Client: What surface does this nanobody cover on its target, a thioredoxin family protein from Lactiplantibacillus plantarum?

Target: MRQRLSKKTPAVLLFYQLGCRDCRQIAPQVLRSEFKNYFSQTLQIVNINTQKAENRRYLTQFKVTQTPTLIRYDHGQVTRYQGTNLTKIKHLLTEN

Starting binder: EVQLVESGGGLVQPGGSLTLSCAASGFTFSTYFMAWYRQAPGKKRELVAFIGEDGSGSYMDSVKGRFTISRDNAKNSVYLQMNSLRAEDTAVYYCAAAQFFDDNRSWGQGTLVTVSS

The two are predicted to dock like this:
């Protein structure tokens, strides 16, 4: 992970797979947010490749069964979404 | 080794135009997203525009309608056409590259654009 986590900044865990059509469908919106936030630290996005063995425990811990799945942590509020609806994706990637 | 080399910066009058170029090497250019960032004196580096591997471009509101990002995969190059330049466009412009879901960014050295009377 290149970006450092901050306790005051909202965080989004993005569970994805390489070769996943649905993941590719949302990828431009996610990458736009990552490019926009790279220096501003207004949102942290943590990309979790579900195909890697070291990440298997996160699938169990967060009960992720499909990709893409986004889980947003924002001042104690937890919101999750699995799917490709870009309006819902954009909402979860909202900066504070 | 990834290399990005920007060129085309210079001094230009308000209302003028410049084309920035970024030559890339050391990676499979056609599979990467490319972006232009800029950093004005005393400010944080900020996104200007990006272009996906499919050639689709996106722009920050401050440059929309004035700047055009494009890429030429045969030449491993990305471009930023800047029209109707304003004093607030004065900055060092940086080329950046990343793949989907990649936490890494590759950066060039920057090219200075000065918009002044």
């Amino acid at each position: 992970m290149r970006q450092r986590l901050s306790k005051k900044t909202p965080a989004v865990l993005l569970f994805y797979q390489l070769g996943c059509r649905d993941c590719r469908q949302i990828a431009p919106q996610v990458l736009r947010s990552e490019f926009k936030n790279y220096f501003s630290q207004t949102l942290q996005i943590v990309n979790i490749n579900t195909q890697k063995a070291e990440n298997r425990r996160y699938l169990t811990q967060f009960k992720v069964t499909q990709t893409p799945t986004l889980i947003r942590y924002d001042h104690g509020q937890v919101t999750r979404y699995q799917g490709t609806n870009l309006t819902k994706i954009k909402h979860l990637l909202t900066e504070n | 080794e990834v290399q990005l080399v920007e060129s085309g910066g210079g001094l230009v009058q308000p209302g003028g135009s410049l084309t920035l170029s970024c030559a890339a090497s050391g990676f499979t250019f056609s599979t990467y997203f490319m972006a232009w960032y800029r950093q004005a004196p005393g400010k944080k580096r900020e996104l200007v525009a990006f272009i996906g591997e499919d050639g689709s471009g996106s722009y920050m509101d401050s440059v929309k309608g004035r700047f055009t990002i494009s890429r030429d995969n045969a030449k491993n190059s990305v471009y930023l056409q800047m029209n109707s330049l304003r004093a607030e466009d004065t900055a060092v412009y940086y080329c950046a590259a990343a793949q989907f879901f990649d936490d890494n960014r590759s950066w060039g050295q920057g090219t200075l654009v000065t918009v002044s009377s």

Consultant: It covers a helical stretch, including target L31, F35 and Y38, and neighbouring strands bearing L14, Y16 and N47. Numbering is sequential along each chain, not an antibody scheme. All structures and outcomes here are computed predictions rather than laboratory measurements. Each variant is made from the best design so far, called the reference.

Client: Binder F50 in CDR2 rests against target R32 and F35, and D103 in CDR3 hydrogen-bonds to target N47. In the model, does F50W+D103W tighten or loosen the complex?

Consultant: It loosens the modelled complex. No reliable pose emerges. Two bulky tryptophans may crowd the interface, but their effects cannot be separated.

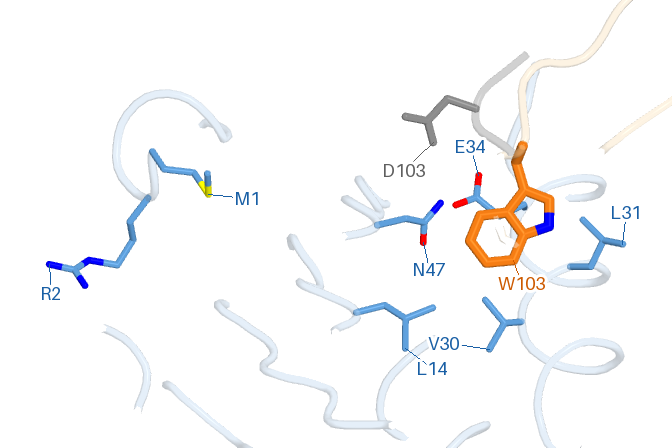
D103W near target L14, E34 and N47, with the old side chain gray, the new one orange and target residues blue. In every panel, a dashed line is a polar contact in that particular model; the text goes by what most predictions agree on, which may be fewer bonds.

Client: Binder Y59 in CDR2 grazes target R32. What happens to binding with Y59F?

Consultant: It likely stays put. F59 makes no lasting contact, suggesting that the hydroxyl matters little at this edge.

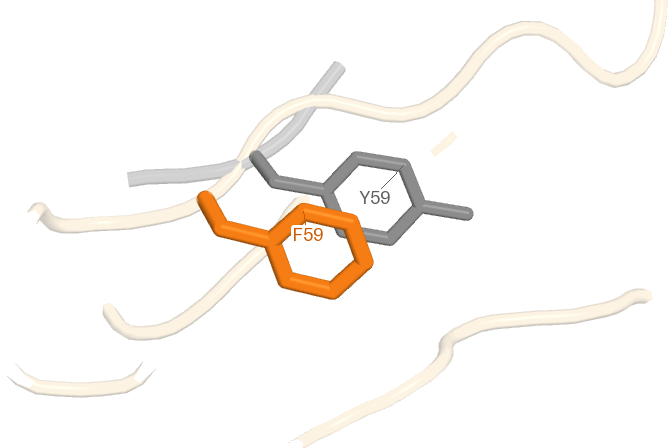
Y59F, with no target residue close enough to draw.

Client: In CDR3, F100 touches target R24, A27 and L31, while F101 sits among target L14, Y16, C23, A27 and N47. Would F100E+F101K be expected to raise or lower binding?

Consultant: Lower it, most likely. The binder's placement becomes uncertain, plausibly because charged groups are costly to bury against a largely nonpolar patch.

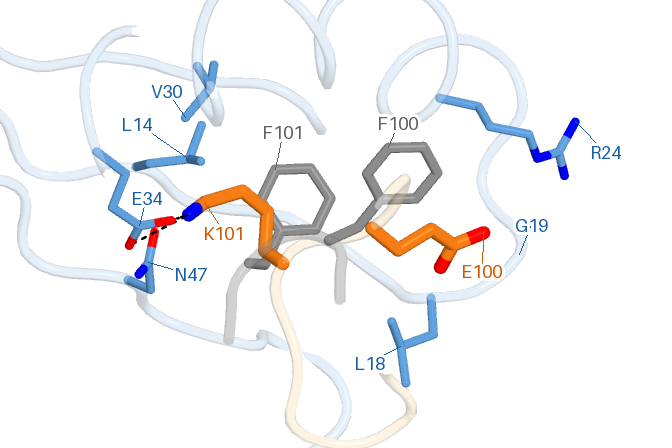
F100E+F101K near target L14, R24 and N47.

Client: Binder E53 in CDR2 forms a salt bridge with target R24. Does E53D tighten or loosen the modelled complex?

Consultant: Neither; the prediction is about the same. The shorter acid keeps the bridge, which may explain the tie, and binder F100 adds contact with target P28.

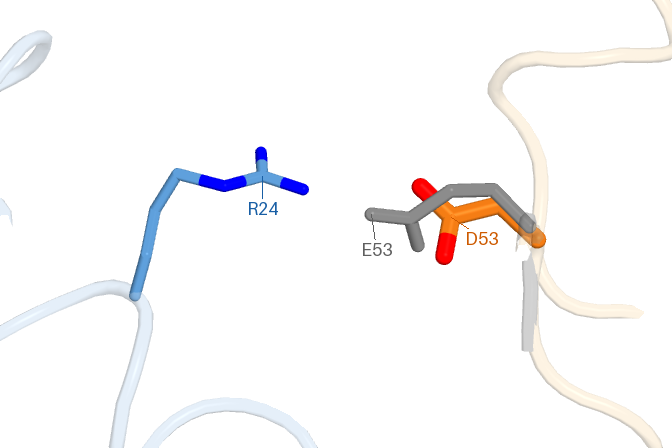
E53D beside target R24.

Client: Binder R105 in CDR3 lies against target F35 and Y38. What happens to binding with R105Y?

Consultant: It likely holds steady. Tyrosine meets the same two rings, apparently adding nothing. The starting design remains the reference.

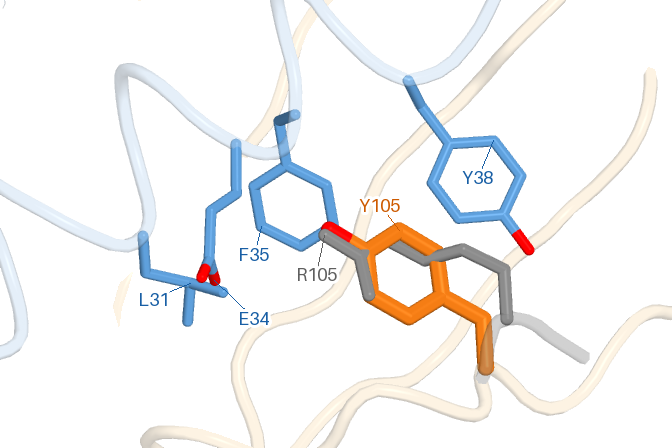
R105Y with target L31, E34, F35 and Y38.

Client: Binder F100 contacts target R24, A27 and L31, and R105 contacts target F35 and Y38. Should F100I+R105K raise or lower binding?

Consultant: Raise it, the model predicts, so this becomes the reference. I100 trades target L31 for P28, while K105 keeps both rings and adds a salt bridge to target E34. Binder F101 also shifts its packing from target N47 to R24. The charge pairing or a better loop fit could help, but neither substitution is isolated.

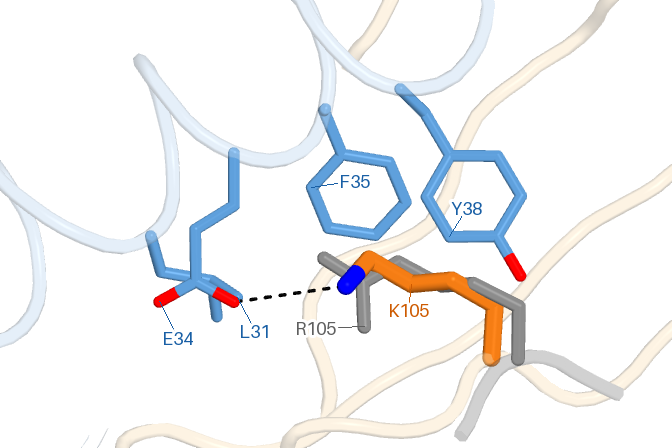
R105K with target L31, E34, F35 and Y38.

Client: Binder A98 in CDR3 touches target F35. Does A98R tighten or loosen the modelled complex?

Consultant: It loosens it greatly in the model. Arginine reaches target L31 and F35 and pairs with E34, but the pose shifts, and binder framework residue Y37 loses its hold on target F35 and F39. The long side chain probably lacks room.

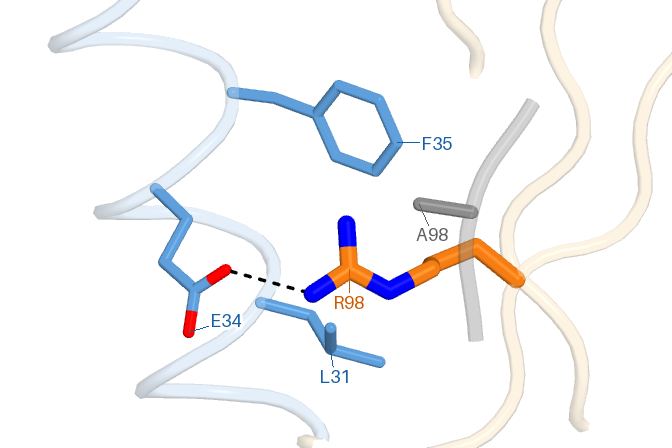
A98R with target L31, E34 and F35.

Client: Binder K105 pairs with target E34 and leans on F35 and Y38. What happens to binding with K105F?

Consultant: It likely goes up, and F105 joins I100 in the reference. The salt bridge goes, but the ring contacts target L31, E34, F35 and Y38, and a backbone hydrogen bond forms to Y38. Binder Y37 also reaches target Y38, and binder D102 gains a backbone hydrogen bond to target N47. Broader nonpolar packing may outweigh the lost bridge. Tyrosine's earlier tie could reflect its hydroxyl or the presence of F100.

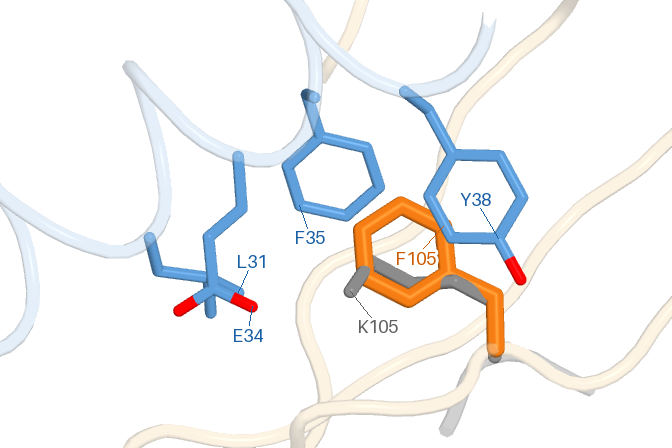
K105F with target L31, E34, F35 and Y38.

Client: Binder A98 now only brushes target L31 and F35. On this reference, would A98R be expected to raise or lower binding?

Consultant: Lower it sharply, most likely. R98 again pairs with target E34, and peripheral contacts appear, but binder F33 and I100 lose target P28, and binder Y37 loses target Y38. A salt bridge seems poor compensation for disturbed packing.

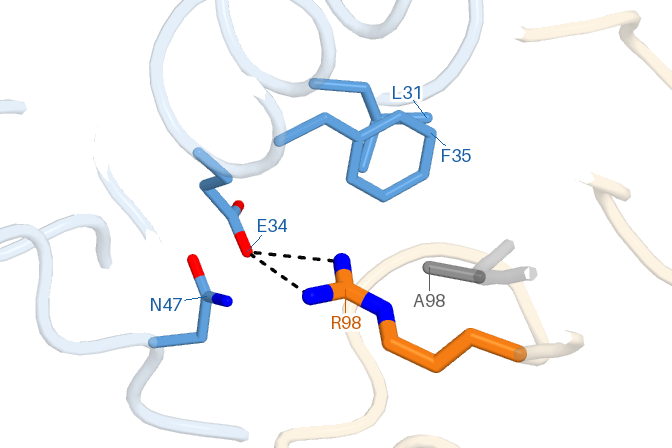
A98R with target L31, E34, F35 and N47.

Client: Binder N104 in CDR3 skims target Y38. Does N104P tighten or loosen the modelled complex?

Consultant: The predicted complex is much looser. Proline makes no stable contact, binder D102 loses its bond to target N47, and packing on target P28 and Y38 thins. Proline restricts the backbone and lacks an amide hydrogen, so it may distort the loop.

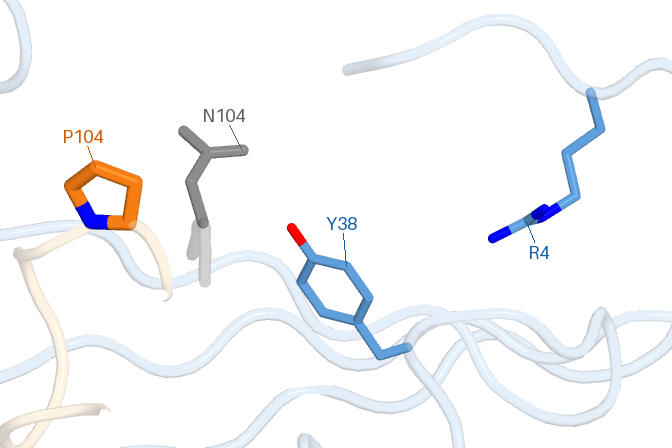
N104P with target R4 and Y38.

Client: Binder F33 in CDR1 covers target P28, L31 and F35. What happens to binding with F33Y?

Consultant: It likely stays about level, so the reference keeps F33. Tyrosine loses target P28 but retains L31 and F35, which apparently suffices.

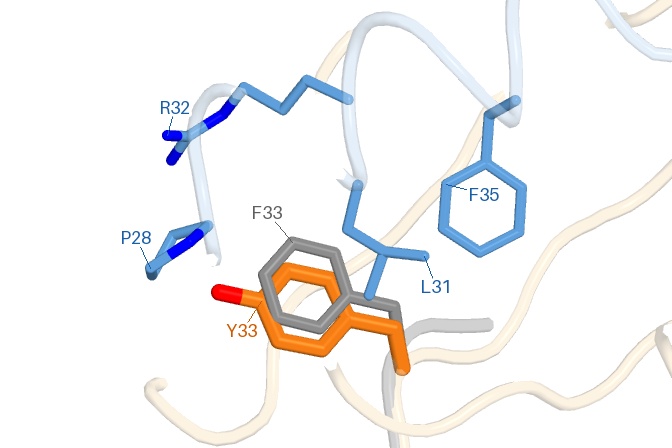
F33Y with target P28, L31, R32 and F35.

Client: Binder Q99 in CDR3 grazes target L31, while F105 spans target L31, E34, F35 and Y38. Should Q99N+F105R raise or lower binding?

Consultant: Lower it greatly, the model predicts. N99 still grazes target L31, but R105 has no lasting contact, the pose shifts, and binder Y37 leaves target F35 and Y38. Losing the ring is a plausible cause, though Q99N may contribute.

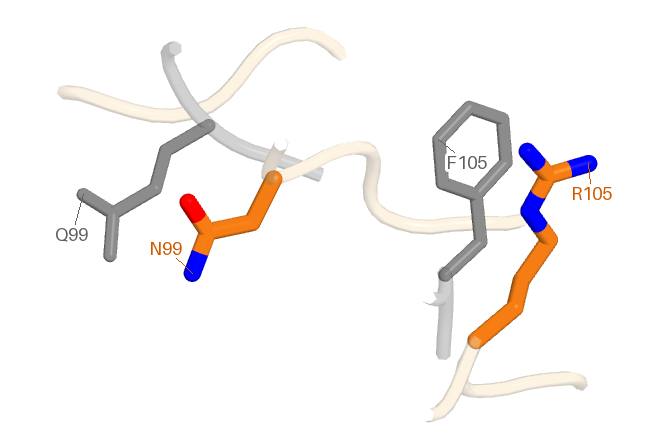
Q99N+F105R, with the old binder laid onto the new pose and no target residue close enough to draw.

Client: Binder A35 in CDR1 sits against target F35. Does A35W tighten or loosen the modelled complex?

Consultant: It loosens it severely in the model. The binder adopts a different pose, with W35 on target L31. Alanine's small size probably leaves space for the target's F35 ring.

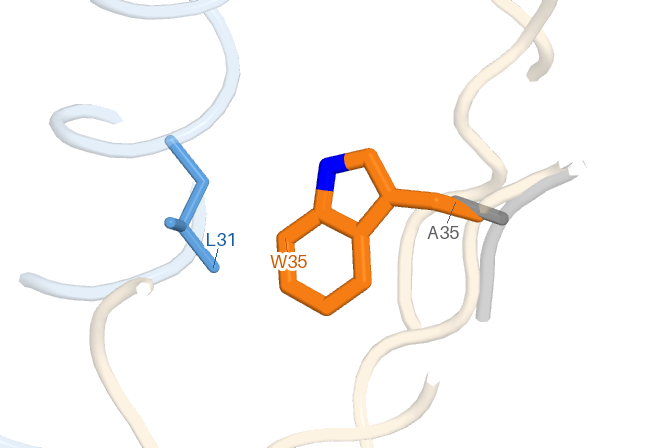
A35W with target L31, the old binder laid onto the new pose.

Client: Binder F101 nestles among target L14, Y16, L18, C23 and A27, with a backbone hydrogen bond to target N47. What happens to binding with F101M?

Consultant: It likely drops steeply. Methionine keeps most neighbours but loses target L18, and its backbone bond moves to target Y16. Binder D102 also loses its bond to target N47. A flexible chain may brace the loop less well than a flat ring.

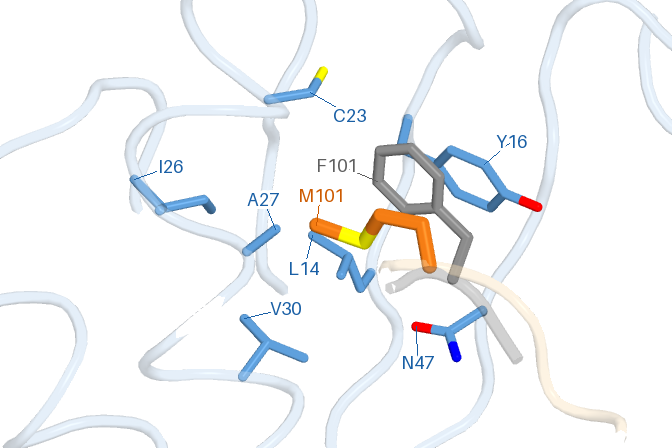
F101M with target L14, Y16, C23, A27 and N47.

Client: Binder F101 fills that same pocket, while D103 hydrogen-bonds to target N47 near the like charge of target E34. Would F101V+D103E be expected to raise or lower binding?

Consultant: Lower it by a lot, most likely. Valine keeps the backbone bond but none of the packing. E103 trades target N47 for a salt bridge with target K52, and binder I100 slides toward target L14 and V30. An underfilled pocket and lost hydrogen bonds could both contribute.

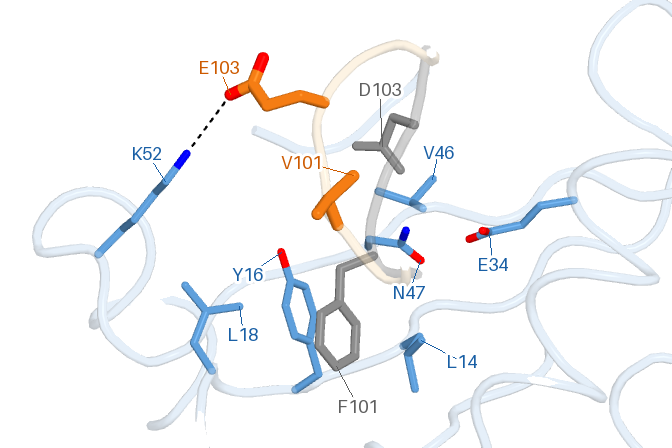
F101V+D103E with target L14, Y16, N47 and K52.

Client: Binder F105 contacts target L31, E34, F35 and Y38. Does F105P tighten or loosen the modelled complex?

Consultant: It loosens the predicted complex. Proline still touches target F35 and Y38, but loses L31, E34 and the backbone bond. A new hydrogen bond from binder N104 to target Y38 apparently cannot compensate.

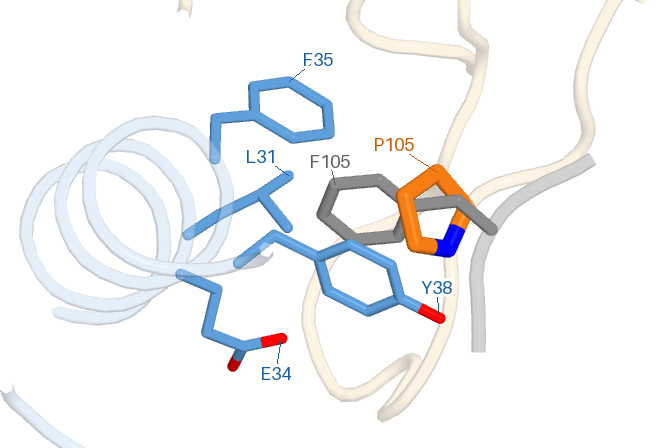
F105P with target L31, E34, F35 and Y38.

Client: Which design comes out best overall?

Consultant: The one carrying F100I+R105F, reached through K105. It has a confidently modelled interface and is predicted to bind far better than the start.

Final binder: EVQLVESGGGLVQPGGSLTLSCAASGFTFSTYFMAWYRQAPGKKRELVAFIGEDGSGSYMDSVKGRFTISRDNAKNSVYLQMNSLRAEDTAVYYCAAAQIFDDNFSWGQGTLVTVSS

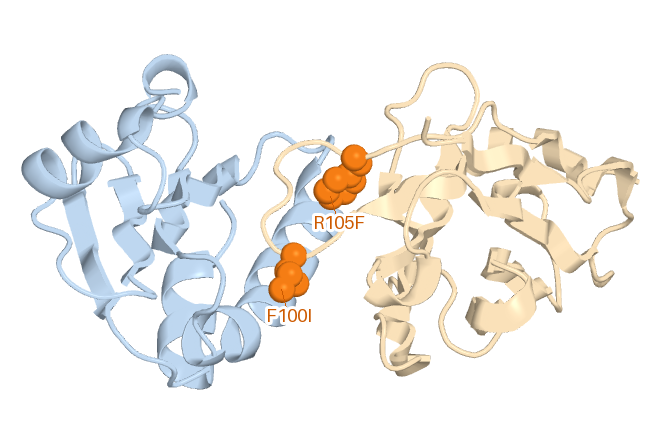
The final complex, with the target pale blue, the binder pale orange and the F100I+R105F side chains as orange spheres.

Client: What does this target want from a binder?

Consultant: The predictions favor nonpolar packing over two neighbouring patches. On the helical face, binder F33, Y37, L47, F50 and F105 surround target F35, while binder R45 and W107 cover target F39. Small side chains at binder positions 35 and 98 appear to leave the necessary room, and phenylalanine fares best among those tried at 105. Toward the strands, the favored arrangement is binder F101 in the pocket by target L14 and Y16, a hydrophobic residue at 100, and hydrogen bonds from binder 101 through 103 to target N47.

Conservative substitutions at binder 33, 53 and 59 look neutral. The predictions argue against bulk at 35 or 98, proline at 104 or 105, giving up the ring at 101, and salt bridges gained at the expense of packing.